# A minibinder against a bacterial DUF2695 protein

The target was a bacterial DUF2695 domain-containing protein. Its binding site was a mostly helical surface, rich in glutamate and aspartate.

Target sequence: MDEKQRKKELTKEFKQKQREAFEQSLPMERVLFEKLFDYLDIKLEENECDDTNKLTREFLTKNKIENNQAVLSWLSENGGYCDCEILANIEEKFD

Starting design, a 63-residue minibinder: RSPLQHAMKAFARIERLSAKKGTEAAERDLAEARRIMADVFQGKMSASEAVKRLRRIIRRLKQ

Co-folded model of the target and the binder:
Amino acid sequence: MDEKQRKKELTKEFKQKQREAFEQSLPMERVLFEKLFDYLDIKLEENECDDTNKLTREFLTKNKIENNQAVLSWLSENGGYCDCEILANIEEKFD
Amino acid sequence: RSPLQHAMKAFARIERLSAKKGTEAAERDLAEARRIMADVFQGKMSASEAVKRLRRIIRRLKQ
């Protein structure tokens, strides 16, 4: 039995569990996050980031997200303090 | 975070996405991203403009 192959299989299982934990940690549906990132891309092409999460708050209000404070808190805990940081630091976690 | 740091993160993401996709189109996208970064380091393009262009490449690679 090849120990290198055994380590590779354990690493694969660990990564799968991390992906599952990430999905379970999401404060709203993945599709809503994807729509948020699209919204931010469009808005930030038109205007510079003002170092706030104003556009994200606008998105959450327009989409009637009831737990918007939990979403904002989750974003800031993961490095998304402003709209441009959300695109820079958060979107890639969904890859 | 500075716009330069954002551009560097975006470029690193393009490297990963391009490698994963492995197509000739993705290799052309990576080459374009390299030219954008070269322009930034040579002072021909602002880091903020580079971020916008690199974001467009990322969207293309995700499709």

All structures and outcomes here were computed, and none was measured in a laboratory.

The starting binder faced the target with H6, K9, R13 and R16 of helix 1, and K52, R55, R56, R59 and K62 of helix 3. Each mutant was made from the working design, meaning the best binder so far, and compared with it. Replacements always refer to the binder.

## Arginines along helices 1 and 3

R59Q brought a decline in predicted affinity. In helix 3, R59 had rested against the target's D41 and formed salt bridges with D41 and E45. Glutamine can form hydrogen bonds but has no charge, which probably made it a poorer partner for these carboxylates. The mutant could not be placed reliably on the target, so its own contacts were unknown.

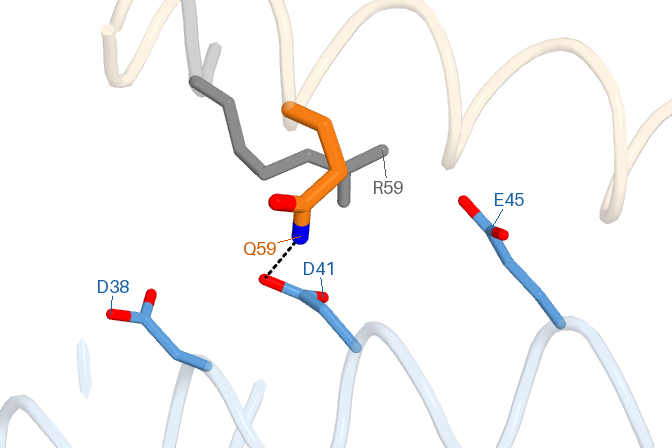
R59Q near the target's D38, D41 and E45, with the old side chain in gray, the new one in orange and target residues in blue. Throughout, dashed lines are the polar contacts of just the one model drawn; a bond that most other predictions lack is treated as absent in the text.

In the modelled complex, the R13N mutant bound less favorably than the working design. From helix 1, R13 had lain along the target's E91 and E92 and paired its charge with E91 and D95. Asparagine is neutral and much shorter, so it plausibly gave up both packing and attraction, although no dependable pose emerged to show this.

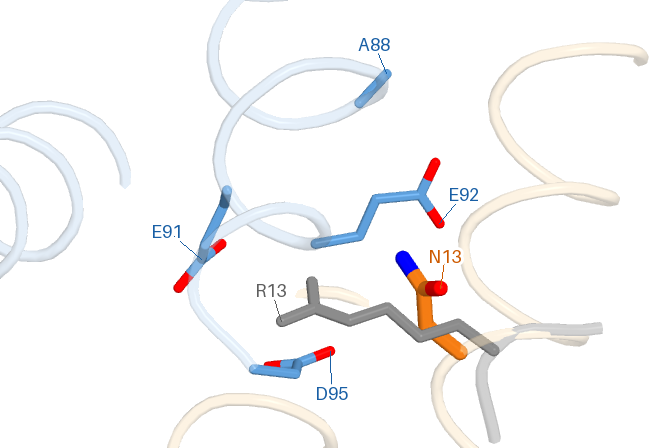
R13N beside the target's A88, E91, E92 and D95.

When the binder was modified by R13K, its predicted affinity fell. Lysine kept the positive charge facing the target's E91 and D95, yet the binder's placement became uncertain. Charge alone therefore seemed insufficient here. Arginine ends in a flat guanidinium group that can hydrogen-bond to neighboring carboxylates in ways that lysine's smaller amine cannot easily copy.

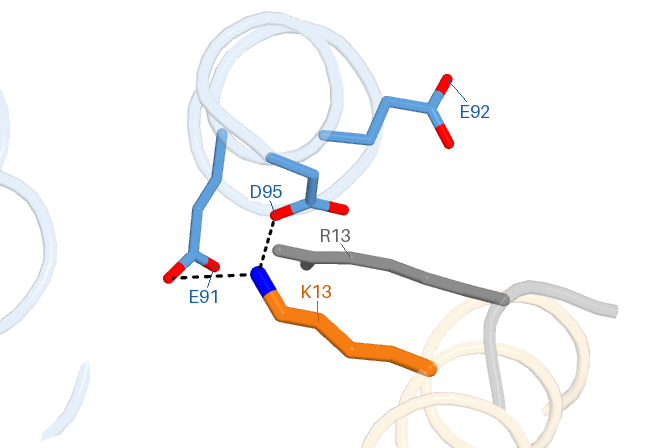
R13K with the target's E91, E92 and D95.

The R55M mutant, as modelled, seemed a far weaker binder. R55 of helix 3 had bridged the target's D41 and E91 while leaning on L87. Methionine could in principle keep a nonpolar contact with leucine, but it offers the acids no countercharge. The mutant had no well-defined pose.

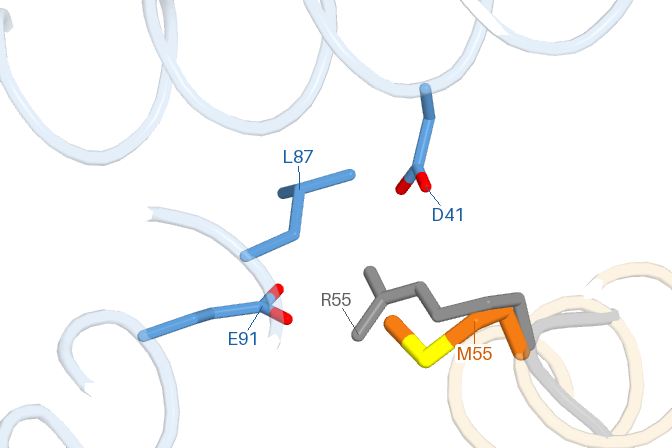
R55M overlaid on the working design's pose, with the target's D41, L87 and E91.

R13Q+K62V was flagged for a large loss of predicted affinity. K62, near the end of helix 3, had formed salt bridges with the target's E34 and E91, and R13 had also engaged E91. Neutral side chains at both positions presumably left this acidic region poorly matched. The complex was uncertain, and the loss could not be divided between the replacements.

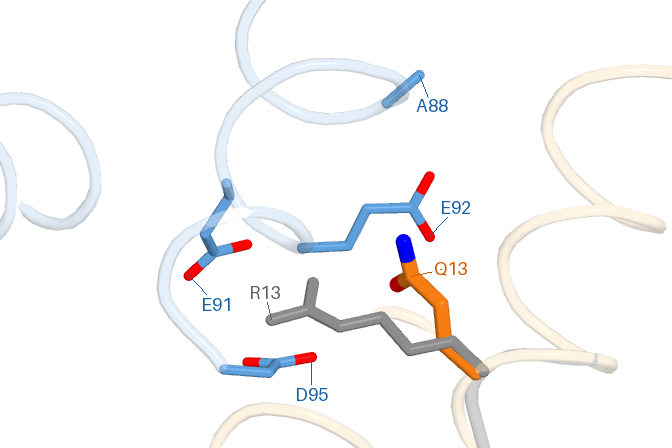
R13Q overlaid on the working design's pose, with the target's A88, E91, E92 and D95.

## The ends of the binder chain

With R1K in place, predicted binding stayed level. R1, in the binder's opening loop, had only grazed the target's E85, whereas lysine formed a salt bridge with the target's D51. The new pair brought no evident benefit, perhaps because exposed charges are already well satisfied by water. The replacement was not kept.

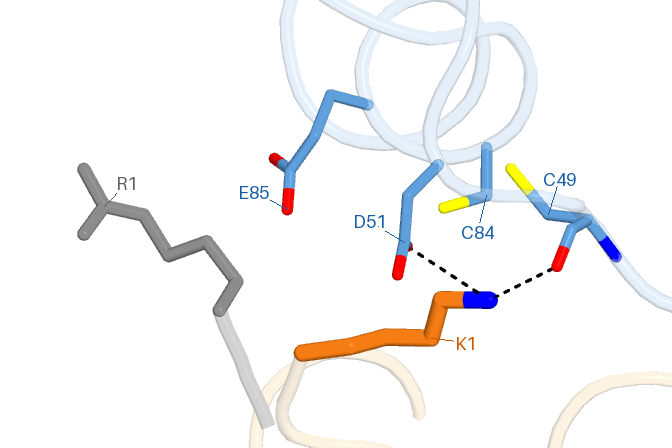
R1K near the target's C49, D51, C84 and E85.

K62H brought a steep decline in predicted affinity. Histidine is shorter than lysine and mostly uncharged at neutral pH, so it was unlikely to sustain the salt bridges to the target's E34 and E91. No trustworthy arrangement of the complex was found.

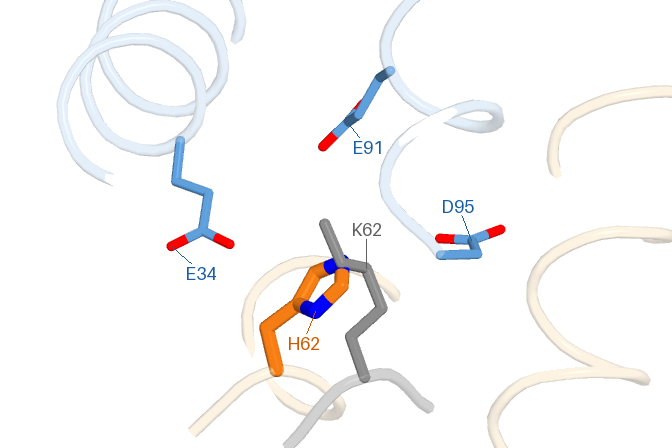
K62H with the target's E34, E91 and D95.

## The helical face opposite the target's acids

In the modelled complex, R13E+R16M bound far less favorably. Glutamate put a negative charge where R13 had paired with the target's E91 and D95, and methionine removed the charge that R16 had offered the target's E92. Repulsion at position 13 was a plausible cause, but the pose was unresolved and neither replacement was tested alone.

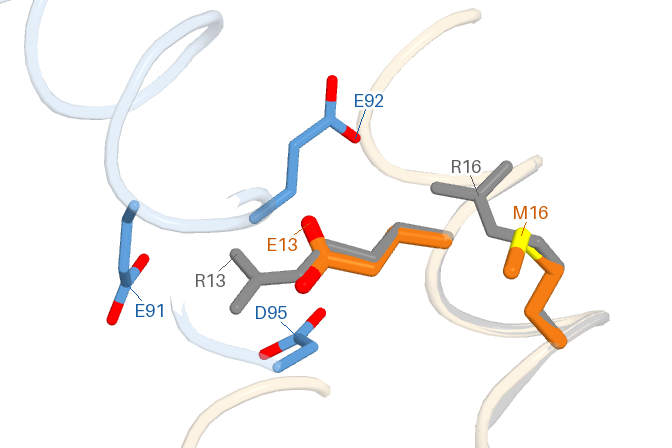
R13E+R16M overlaid on the working design's pose, with the target's E91, E92 and D95.

When the binder carried R13K+R55Y, its predicted affinity fell. Both original arginines had formed salt bridges with the target's E91, and the mutant could not be positioned with confidence. The decline resembled that of R13K alone and was milder than that of R55M. Tyrosine may have kept some packing on the target's L87, but no contacts were available to explain the difference.

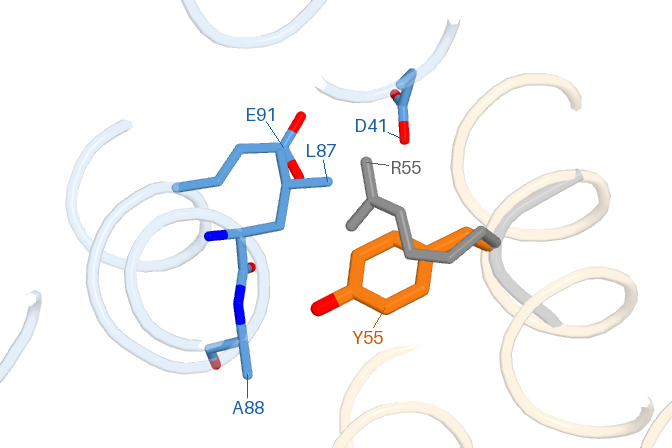
R55Y overlaid on the working design's pose, with the target's D41, L87, A88 and E91.

The R59H mutant appeared a much weaker binder in the model, and lacked a reliable pose. Like glutamine before it, histidine probably had neither the reach nor the steady charge with which arginine had engaged the target's D41 and E45.

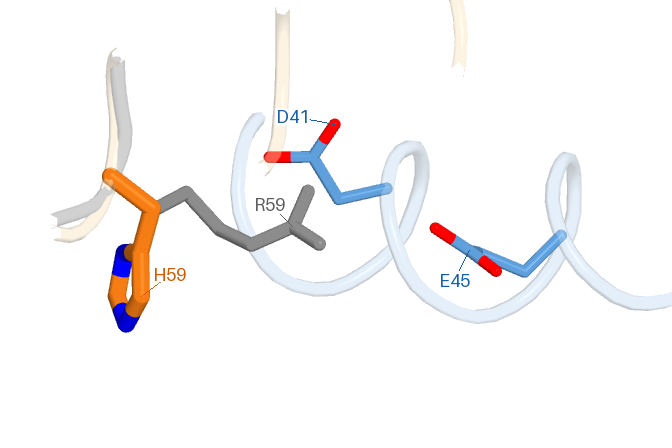
R59H overlaid on the working design's pose, with the target's D41 and E45.

R13N+R56S was flagged for a large drop in predicted affinity, and its placement was uncertain. R56 in helix 3 had formed a salt bridge with the target's E45, which small, neutral serine cannot make. The drop exceeded that of R13N alone, suggesting that R56 made a contribution of its own.

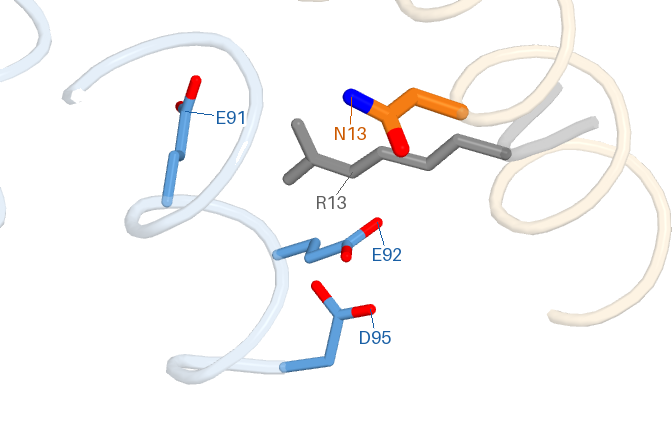
R13N with the target's E91, E92 and D95.

With K62Y in place, predicted binding fell sharply. A bulky neutral ring replaced the amine that had paired with the target's E34 and E91, and no convincing pose remained. Together with K62H, this pointed to a need for positive charge at position 62.

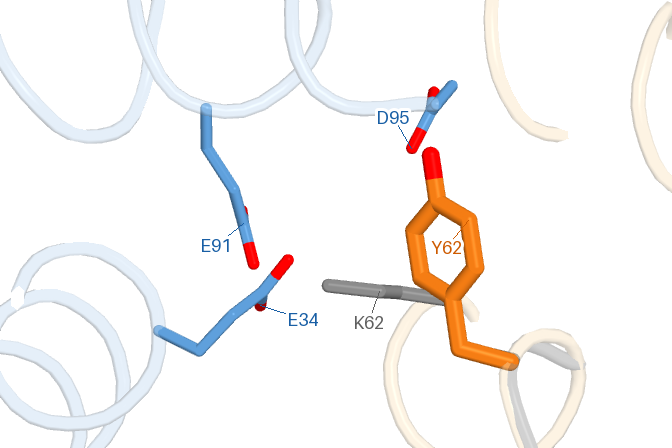
K62Y overlaid on the working design's pose, with the target's E34, E91 and D95.

R55K brought a large decline in predicted affinity, despite conserving the charge. Its contacts could not be established. Spanning the target's D41 and E91 while lying against L87 probably depended on arginine's length and broad head.

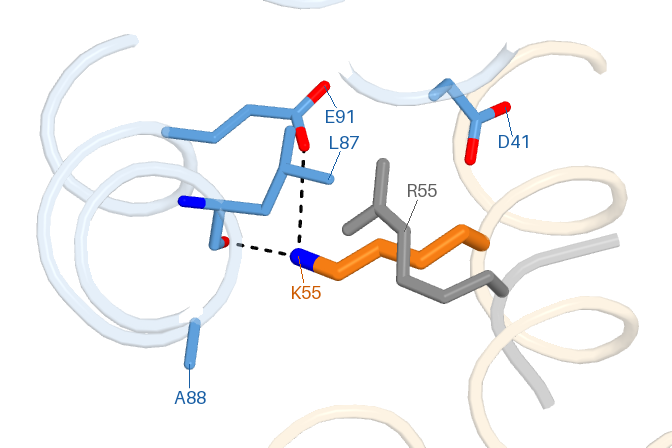
R55K among the target's D41, L87, A88 and E91.

In the modelled complex, R16T bound about as favorably as the working design. The salt bridge from R16 to the target's E92 disappeared, and threonine made no lasting contact, so that bridge appeared dispensable. The starting sequence remained the working design.

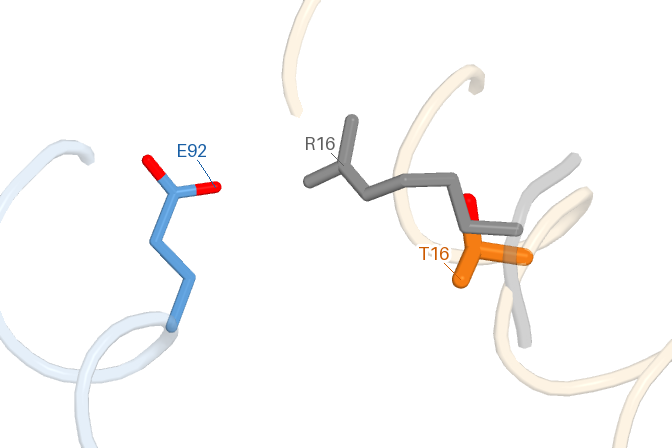
R16T and the target's E92.

When the binder was modified by H6F+K62R, its predicted affinity rose, and this mutant became the working design. In helix 1, phenylalanine gave up histidine's hydrogen bond to the target's E85 but stayed against A88, a suitable neighbor for a nonpolar ring. R62 kept the salt bridges to the target's E34 and E91, added one to D95 and lay against E91.

Elsewhere, the binder's K9 and L17 gained packing on the target's N89 and D95 respectively, while the binder's R59 lost its bridge to the target's E45. Either replacement, or both, could have produced the gain.

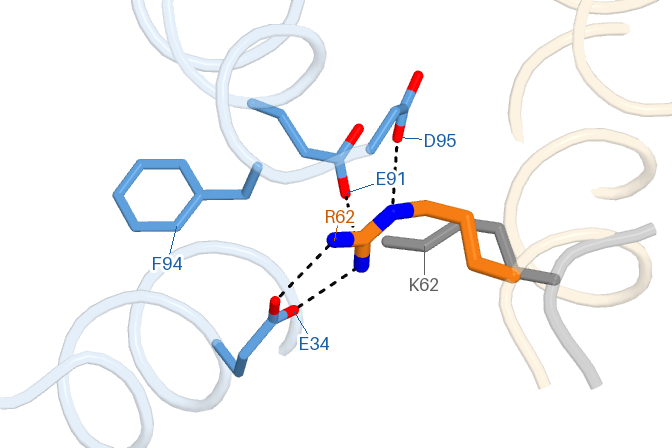
K62R with the target's E34, E91, F94 and D95.

## The margins of the interface

The A47P mutant, as modelled, seemed no different as a binder and was not carried forward. Neither alanine nor proline at this helix 3 position kept contact with the target, although the binder's F6 newly touched the target's C84. Proline often disrupts helices, and may have been tolerated because it sat early in this one.

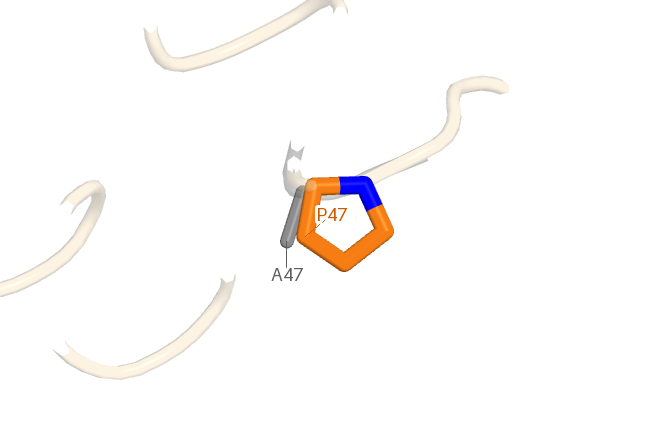
A47P, with no target residue near enough to be drawn.

R16K was flagged for a gain in predicted affinity and joined the working design. Arginine's salt bridge to the target's E92 was lost, and lysine found no steady partner, while the binder's F6 gained packing on the target's C84 and E85. A small shift of helix 1 may have helped, but the contacts at position 16 did not explain the gain.

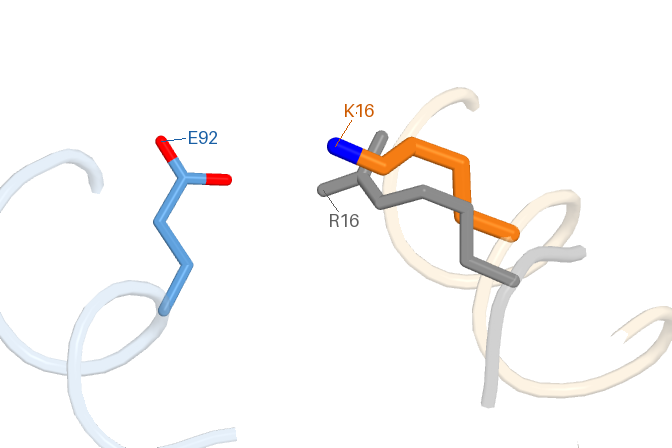
R16K and the target's E92.

With R1M in place, predicted binding rose, and the replacement was kept. R1 had only brushed the target's N89. M1 settled against the target's C84, E85 and A88 and made a backbone hydrogen bond to D51. A flexible nonpolar side chain probably suited this patch better than arginine or, in the earlier background, lysine.

Other contacts shifted too. The binder's F6 reached the target's L87 and left E85, and the binder's S48 hydrogen-bonded to the target's E48. The binder's K9 exchanged packing on the target's N89 for a hydrogen bond and lost its salt bridge to E92.

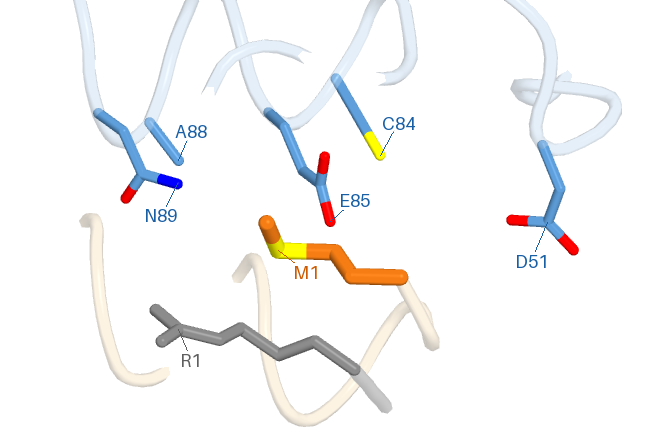
R1M among the target's D51, C84, E85, A88 and N89.

## The middle of helix 3

R55N brought a steep decline in predicted affinity and was not kept. Short, neutral asparagine was unlikely to link the target's D41 and E91 or cover L87 as arginine had, and the mutant had no dependable pose. The gains made elsewhere did not compensate.

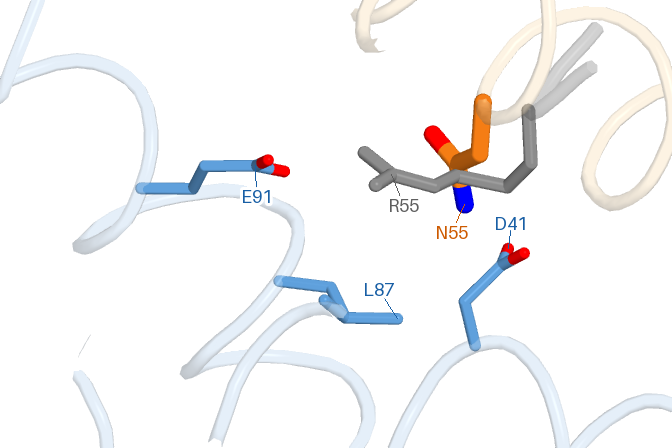
R55N with the target's D41, L87 and E91.

## The interface as a whole

The best design overall carried R1M+H6F+R16K+K62R and was predicted to bind far better than the starting design.

Final sequence: MSPLQFAMKAFARIEKLSAKKGTEAAERDLAEARRIMADVFQGKMSASEAVKRLRRIIRRLRQ

Its interface was modelled with confidence. The binder's R59 again formed a salt bridge with the target's E45. The binder's K52, originally paired with the target's E48, now lay against E45 and hydrogen-bonded to its backbone.

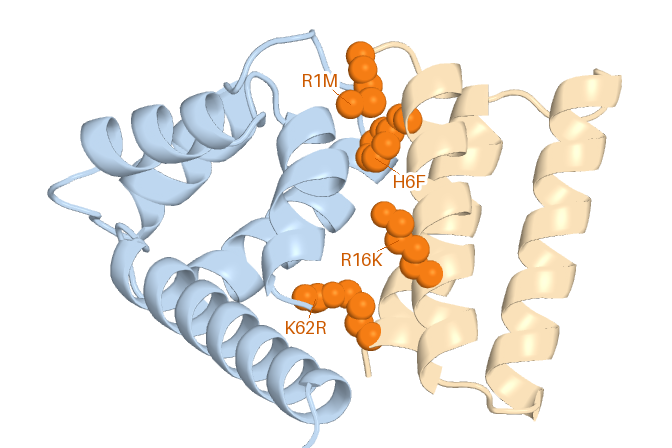
The final complex, with the target in pale blue, the binder in pale orange and side chains that differ from the start as orange spheres.

The predictions favored a binder that met this target's acids with arginines: R13 at the target's E91 and D95, R55 between D41 and E91, and R59 at D41 and E45. The binder's R56, facing the target's E45, also appeared useful, though it was only tested in a double mutant. Position 62 called for a long, positive side chain toward the target's E34 and E91, with arginine also reaching D95.

Over the target's C84, L87 and A88, the predictions favored nonpolar packing, supplied by methionine at binder position 1 and phenylalanine at position 6, although the latter's effect was never isolated. Positions 16 and 47 needed no steady target contact. The changes to avoid were removing positive charge at 13, 55, 59 or 62, and treating lysine as a substitute for arginine at 13 or 55.